Interface edits in a minibinder against a Methylophilus PEP-CTERM protein

The target was a PEP-CTERM protein-sorting domain-containing protein from Methylophilus.

Target sequence: MLNIKKSLAAMAIGSAMLLPMTSFATVTNFGDITNSTSATGLFSTVVIGGLVFDGGDTFNFSLNAADKSNISIDITQLFGINIGNSYFSLKQGATEISQIALDPLILLKTESYTFNSLVNGNYSLSLIPSNILALNFGGKVSITAIPVPEPETNALMFLGLGIIGMIARRKFV

Starting binder sequence: SLADELLSLVDESPGFVANALISFEMLGNRDFLREFGVKMSPEQERRLERYARRQSGAYRLAVEAALAEVRELREEARHQ

All structures and binding effects described here were predicted by computation, and none was measured.

The first mutant combined p.Ala20Pro and p.Gln55Glu and was predicted to destabilize the complex greatly relative to the starting design, the initial baseline. Binder Ala20, in helix 2, had rested against target Phe79, while loop residue Gln55 only grazed target Phe24. The mutant could not be placed reliably on the target. Proline lacks the amide hydrogen that supports a helix, making it the likelier cause.

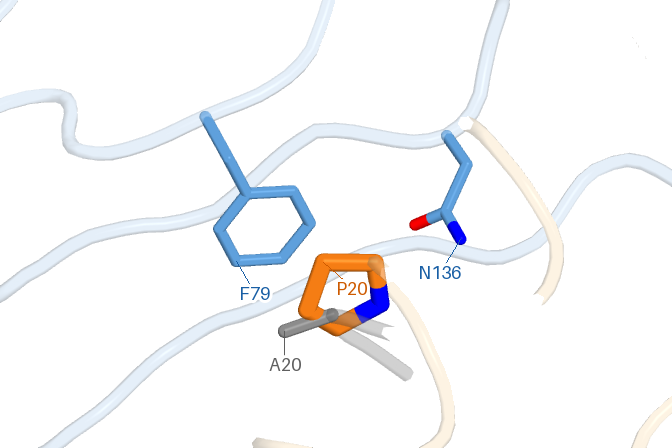
The p.Ala20Pro edit near target Phe79 and Asn136, with the old side chain gray, the new one orange and target residues blue. In every panel, a dashed line is a polar contact in that particular model; the text follows the consensus of the predictions, so the two can differ.

With p.Glu5Gln and p.Ala65Glu, predicted stability was essentially unchanged, and the baseline was kept. Neutral Gln5 in binder helix 1 gave up a salt bridge to target Lys140, and binder position 65 made no lasting contact in either form. The salt bridge therefore appeared dispensable in this setting.

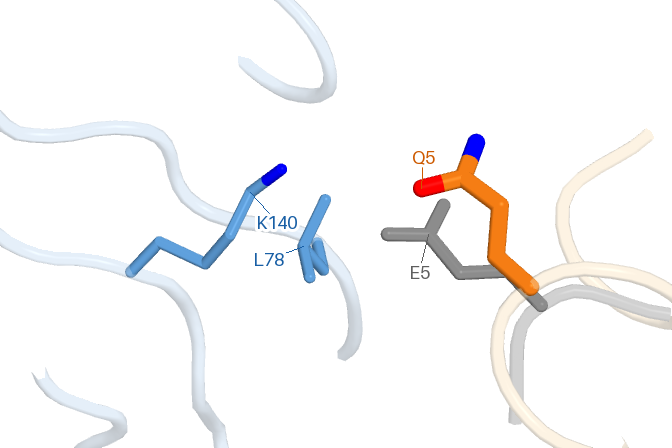
The p.Glu5Gln edit beside target Leu78 and Lys140.

The pair p.Ser23Asn and p.Asn29Asp was predicted to stabilize the complex and became the baseline. In binder helix 2, Ser23 had touched target Phe79 and hydrogen-bonded to the backbone of target Asn136, whereas Asn23 lay against both residues. The larger amide may have filled this site better, although binder loop position 29, which had no steady contact, could have contributed indirectly.

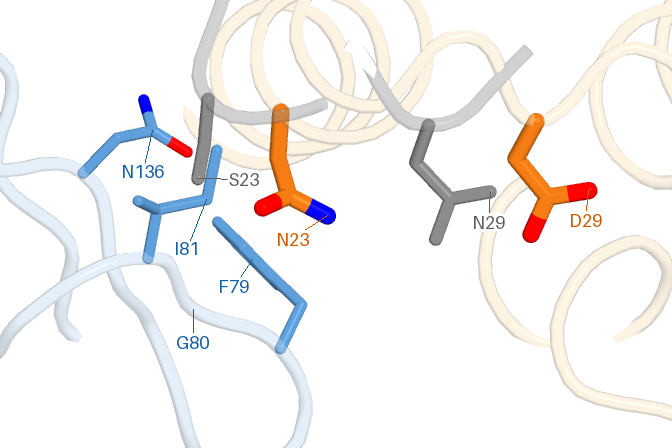
The p.Ser23Asn and p.Asn29Asp edits with target Phe79, Gly80, Ile81 and Asn136.

Adding p.Leu9Tyr and p.Met26Gln stabilized the modelled complex, and both were carried forward. Binder Tyr9 kept leucine's contact with target Leu42. Binder Met26 had only brushed target Ile81, but the Gln26 amide hydrogen-bonded to target Asn136. Binder Glu5, Ile22 and Ala62 also gained contacts with target Leu78, Val46 and Ile48, respectively. Either edit, or both, could have supplied the benefit.

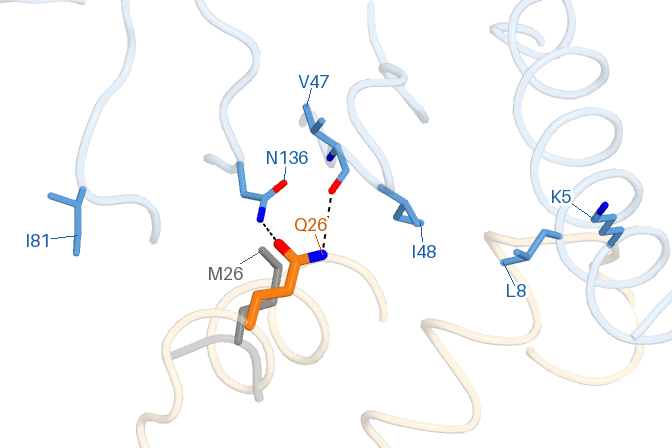
The p.Met26Gln edit with target residues including Val47, Ile48, Ile81 and Asn136.

A mutant carrying p.Leu6Phe and p.Arg30Glu was predicted to leave stability about the same and was not adopted. Both binder positions had lacked steady contacts; now Phe6 met target Leu78 and Phe79, and Glu30 formed a salt bridge with target Lys6. Binder Leu2 and Ile22, however, lost their contacts with target Leu78 and Val46, perhaps offsetting these gains.

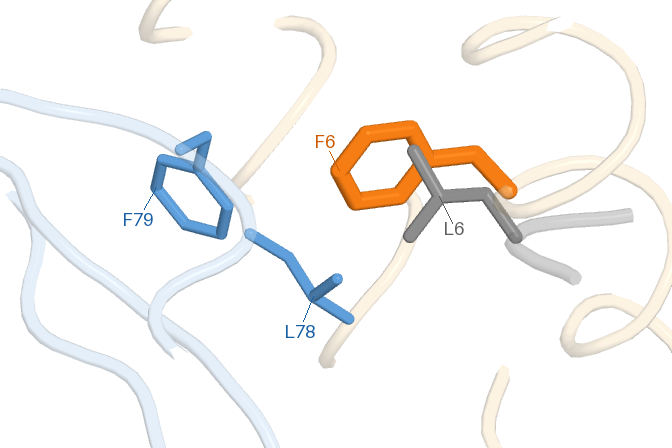
The p.Leu6Phe edit beside target Leu78 and Phe79.

Together, p.Glu5Asp, p.Ala20Pro and p.Asn23Arg produced a large predicted destabilization. Binder Glu5 had engaged target Leu78 and Lys140, Ala20 had met target Phe79, and Asn23 had spanned target Phe79 and Asn136. No dependable binding arrangement emerged. The recurrence of proline again suggested a disturbed helix 2, although the shorter acid and bulky arginine may have added to the cost.

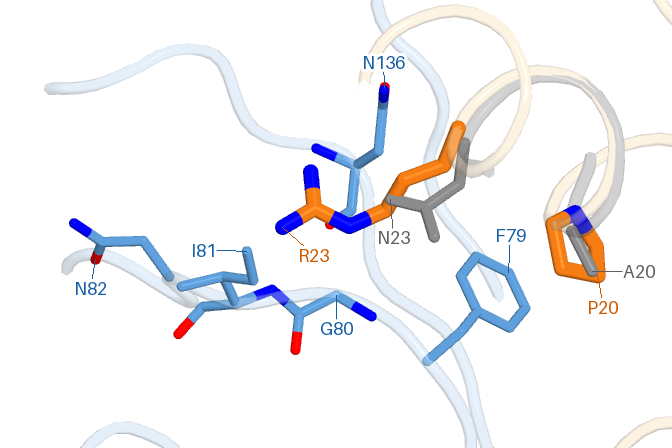
The p.Asn23Arg and p.Ala20Pro edits, overlaid on the baseline pose, with target Phe79, Gly80, Ile81, Asn82 and Asn136.

The edits p.Asn23Ser, p.Arg47Ala and p.Tyr59Arg were predicted to destabilize the complex. Binder Ser23 kept target Phe79 but lost Asn136. In binder helix 5, Tyr59 had covered target Phe24, Val46, Ile48 and Phe53, of which arginine retained only Ile48 and Phe53, plausibly because a charged chain suited this hydrophobic patch less well than a ring. Binder position 47 stayed out of contact, and a new contact between binder Leu2 and target Leu108 did not compensate.

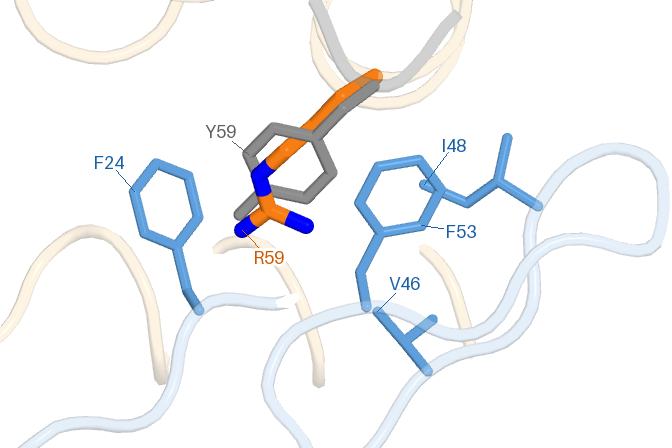
The p.Tyr59Arg edit with target Phe24, Val46, Ile48 and Phe53.

The reversions p.Tyr9Leu and p.Asp29Asn strongly destabilized the predicted complex. Binder Tyr9 had leaned on target Leu42, whereas leucine merely skimmed target Leu78, and binder position 29 again had no steady partner. The aromatic ring may have seated helix 1 better, but the contacts alone did not explain so large a loss.

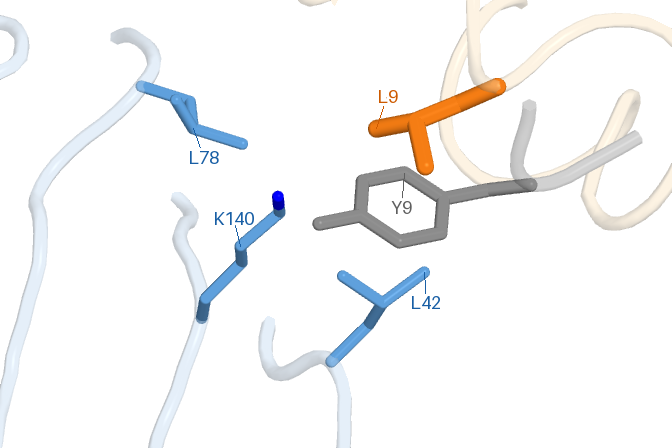
The p.Tyr9Leu edit with target Leu42, Leu78 and Lys140.

For p.Asn19Asp, p.Ala20Arg and p.Ala58Pro, the prediction was a large destabilization. Binder Asn19 had hydrogen-bonded to target Ser44 and Asp54; aspartate lost the Asp54 bond, as expected between like charges. Binder Arg20 reached the backbone of target Thr45 and Phe137, and Pro58, a potential helix breaker, met target Phe53. The binder also shifted, costing its Leu2 and Glu5 their hold on target Leu78 and breaking the salt bridge to target Lys140. The new contacts may thus have reflected displacement more than improved fit.

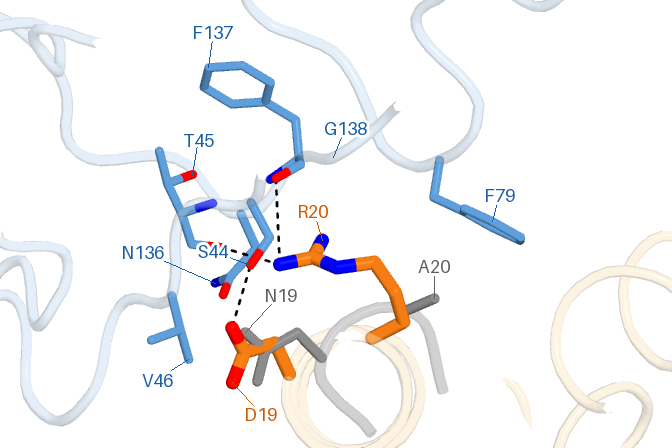
The p.Asn19Asp and p.Ala20Arg edits with target residues including Ser44, Thr45, Val46, Phe79 and Phe137.

Combining p.Phe16Ser with p.Asn23Gln was predicted to destabilize the complex severely. Binder Phe16, in helix 2, had nestled among target Leu42, Phe43, Ser44, Leu78, Phe79, Gly138 and Gly139, and the mutant found no reliable position. Small, polar serine probably could not fill the space over the target glycines, although lengthening binder residue 23 may also have upset its fit against target Phe79 and Asn136.

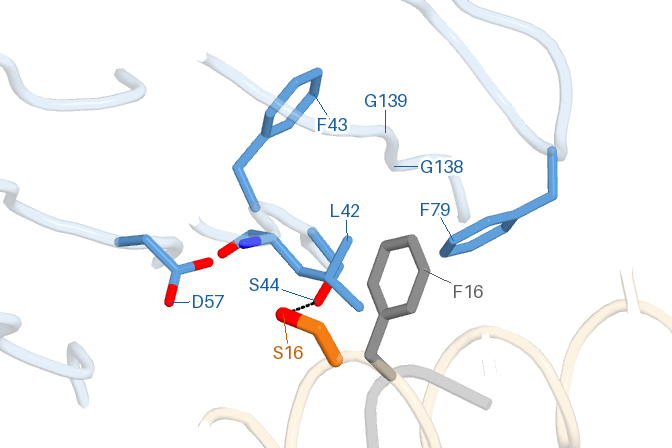
The p.Phe16Ser edit with target residues including Leu42, Phe43, Ser44, Phe79, Gly138 and Gly139.

The mutant with p.Tyr9Asp and p.Leu27Gln destabilized the computed complex. Binder Asp9 left target Leu42 and made only glancing contact with target Lys140, while Gln27 scarcely reached target Ile81, which leucine had covered. Binder Tyr59 also lost target Phe24. Both edits put polar groups where there had been hydrophobic packing, a plausible source of the loss.

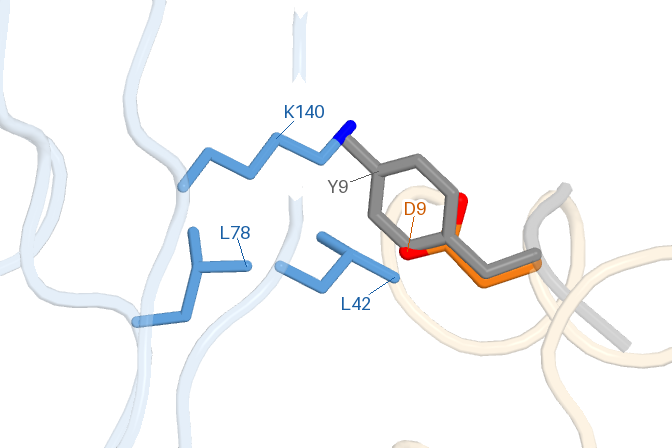
The p.Tyr9Asp edit with target Leu42, Leu78 and Lys140.

Introducing p.Ala3Val, p.Leu6Phe and p.Lys39Arg was predicted to stabilize the complex, and this mutant became the baseline. Binder Phe6 again settled against target Leu78 and Phe79 as binder Leu2 withdrew, and binder Asn23 gained a hydrogen bond to target Asn136. Binder positions 3 and 39 had no steady contacts before or after. Because Phe6 had brought no net gain alongside p.Arg30Glu, the accompanying edits probably mattered in one mutant or both.

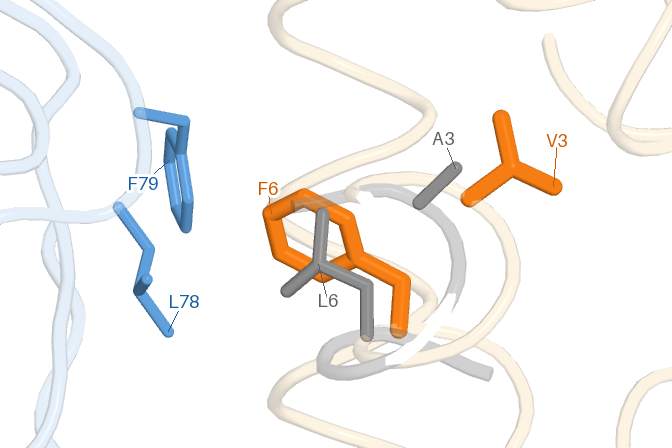
The p.Leu6Phe and p.Ala3Val edits with target Leu78 and Phe79.

In helix 5, p.Ala58Gln, p.Leu61Met and p.Ala62Leu together greatly destabilized the modelled complex. Binder Gln58 extended alanine's contact with target Ala16 to Ala12, Ile13 and Phe53. Binder residue 61 moved from the edge of target Ile13 onto Ala12, and residue 62 stayed on target Ile48. Meanwhile, binder Asn23 lost target Asn136, and Gln26 lost a hydrogen bond to the backbone of target Val47. Extra bulk on helix 5 may have levered helix 2 from its polar partners.

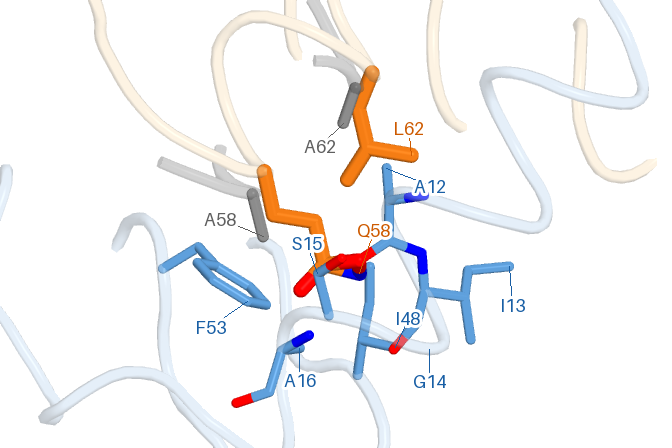
The p.Ala58Gln and p.Ala62Leu edits with target residues including Ala12, Ile13, Ala16, Ile48 and Phe53.

The pair p.Gln26Met and p.Leu61Ala was predicted to destabilize the complex. Binder Gln26 had hydrogen-bonded to target Asn136 and the Val47 backbone, whereas methionine offered only nonpolar contact with target Ile13. The bond from binder Asn23 to target Asn136 disappeared too. Since Ala61 gave up only a marginal contact with target Ile13, the missing amide was the likelier explanation.

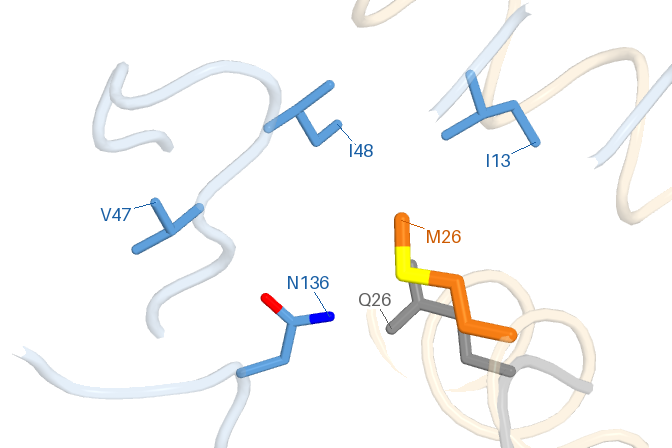
The p.Gln26Met edit with target Ile13, Val47, Ile48 and Asn136.

With p.Leu2Arg and p.Glu69Ala, the complex was destabilized in the prediction. Binder Leu2 had lightly touched target Leu78 and Leu108, and arginine instead hydrogen-bonded to the Leu78 backbone. Binder Ala69, in helix 5, could not keep glutamate's salt bridge to target Lys6. The binder shifted and its Asn23 lost the hydrogen bond to target Asn136, changes that either edit might have caused.

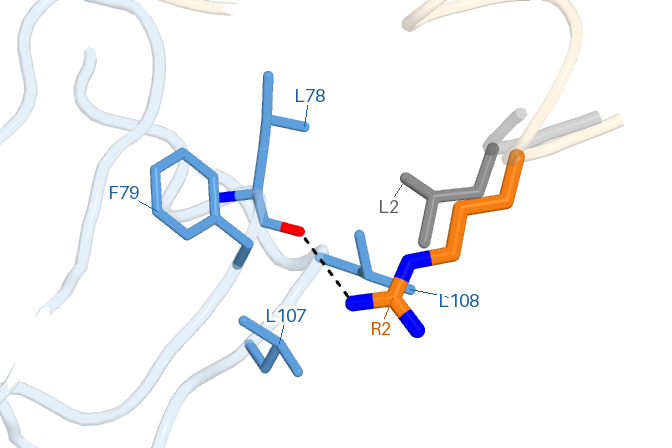
The p.Leu2Arg edit with target Leu78, Phe79, Leu107 and Leu108.

A mutant bearing p.Tyr9His and p.Glu72Ala was computed to destabilize the complex. Binder His9 still lay against target Leu42, and binder position 72 had no lasting contact either way. The contacts did not explain the result, although the smaller, more polar ring may have covered the leucine less effectively.

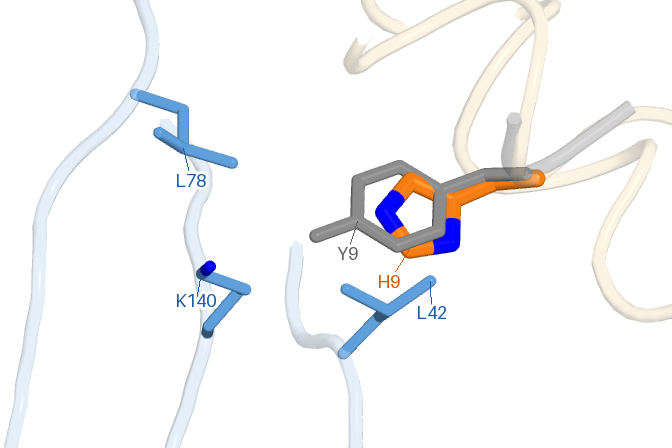
The p.Tyr9His edit with target Leu42, Leu78 and Lys140.

The edits p.Asn19Ser and p.Glu72Leu led to a large predicted destabilization. Binder residue 19 exchanged its hydrogen bonds to target Ser44 and Asp54 for one to the target Thr45 backbone and one from its own backbone to target Asn136. Binder Asn23 lost its bond to that asparagine, and Tyr59 parted from target Phe53. With binder position 72 still out of contact, serine's shorter reach was the more probable cause.

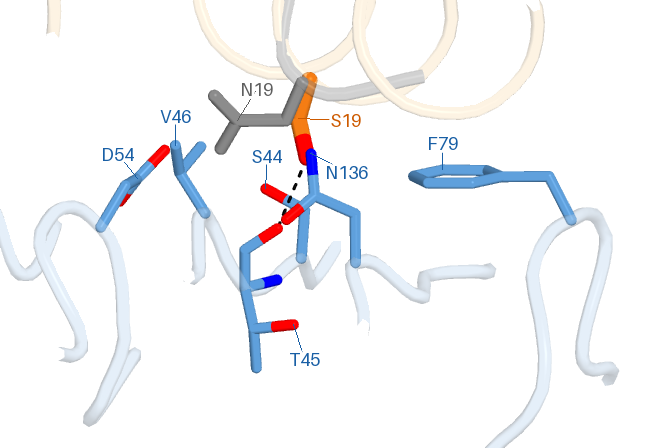
The p.Asn19Ser edit with target Ser44, Thr45, Val46, Asp54, Phe79 and Asn136.

Pairing p.Tyr9Leu with p.Tyr59Arg was predicted to destabilize the complex. Binder Leu9 retained target Leu42, and Arg59 retained target Ile48 and Phe53 while adding a salt bridge to target Asp54. Binder Leu27 also regained target Ile81. These contacts did not account for the loss, which may have reflected the better fit of one or both tyrosine rings.

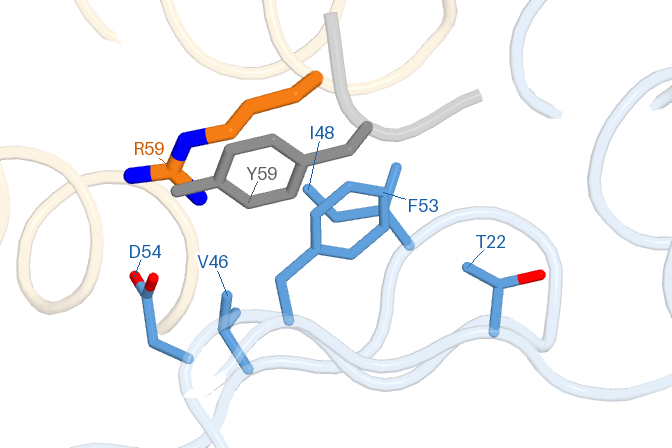
The p.Tyr59Arg edit with target Thr22, Val46, Ile48, Phe53 and Asp54.

The best design overall carried p.Ala3Val, p.Leu6Phe, p.Leu9Tyr, p.Ser23Asn, p.Met26Gln, p.Asn29Asp and p.Lys39Arg. Together these edits were predicted to stabilize the complex greatly relative to the start, and the interface was modelled with confidence.

Final binder sequence: SLVDEFLSYVDESPGFVANALINFEQLGDRDFLREFGVRMSPEQERRLERYARRQSGAYRLAVEAALAEVRELREEARHQ

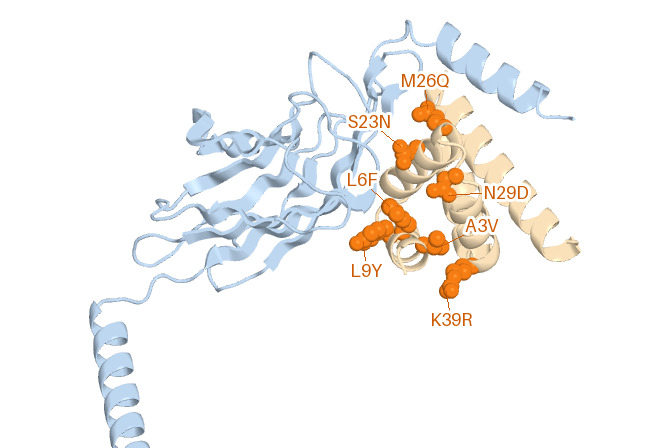
The whole final complex, with the target pale blue, the binder pale orange and side chains that differ from the start as orange spheres.

The predictions favored a binder combining aromatic packing with neutral amides, although no edit was tested alone and each preference remained an inference. Binder Phe16 occupied the site between target Leu42, Leu78 and Phe79, supported by Tyr9 on target Leu42 and by Phe6, Phe24 and a small Ala20 on target Phe79. Binder Tyr59 suited the hydrophobic patch at target Ile48 and Phe53. The favored amides lay along binder helix 2, with Asn19 bonding to target Ser44 and Asp54, and Asn23 and Gln26 converging on target Asn136. Small residues at binder positions 58 and 62 appeared to leave room for this arrangement, and binder Glu69, opposite target Lys6, and Asp29 seemed worth retaining.

The predictions disfavored mutants that put proline in the contacting helices, replaced the aromatic residues at binder positions 9, 16 or 59, exchanged the amides at 19, 23 or 26, or enlarged the alanines at 20, 58 and 62. Added salt bridges brought no net predicted gain in the mutants that formed them, and new contacts were a poor trade when the hydrogen bonds of helix 2 were lost.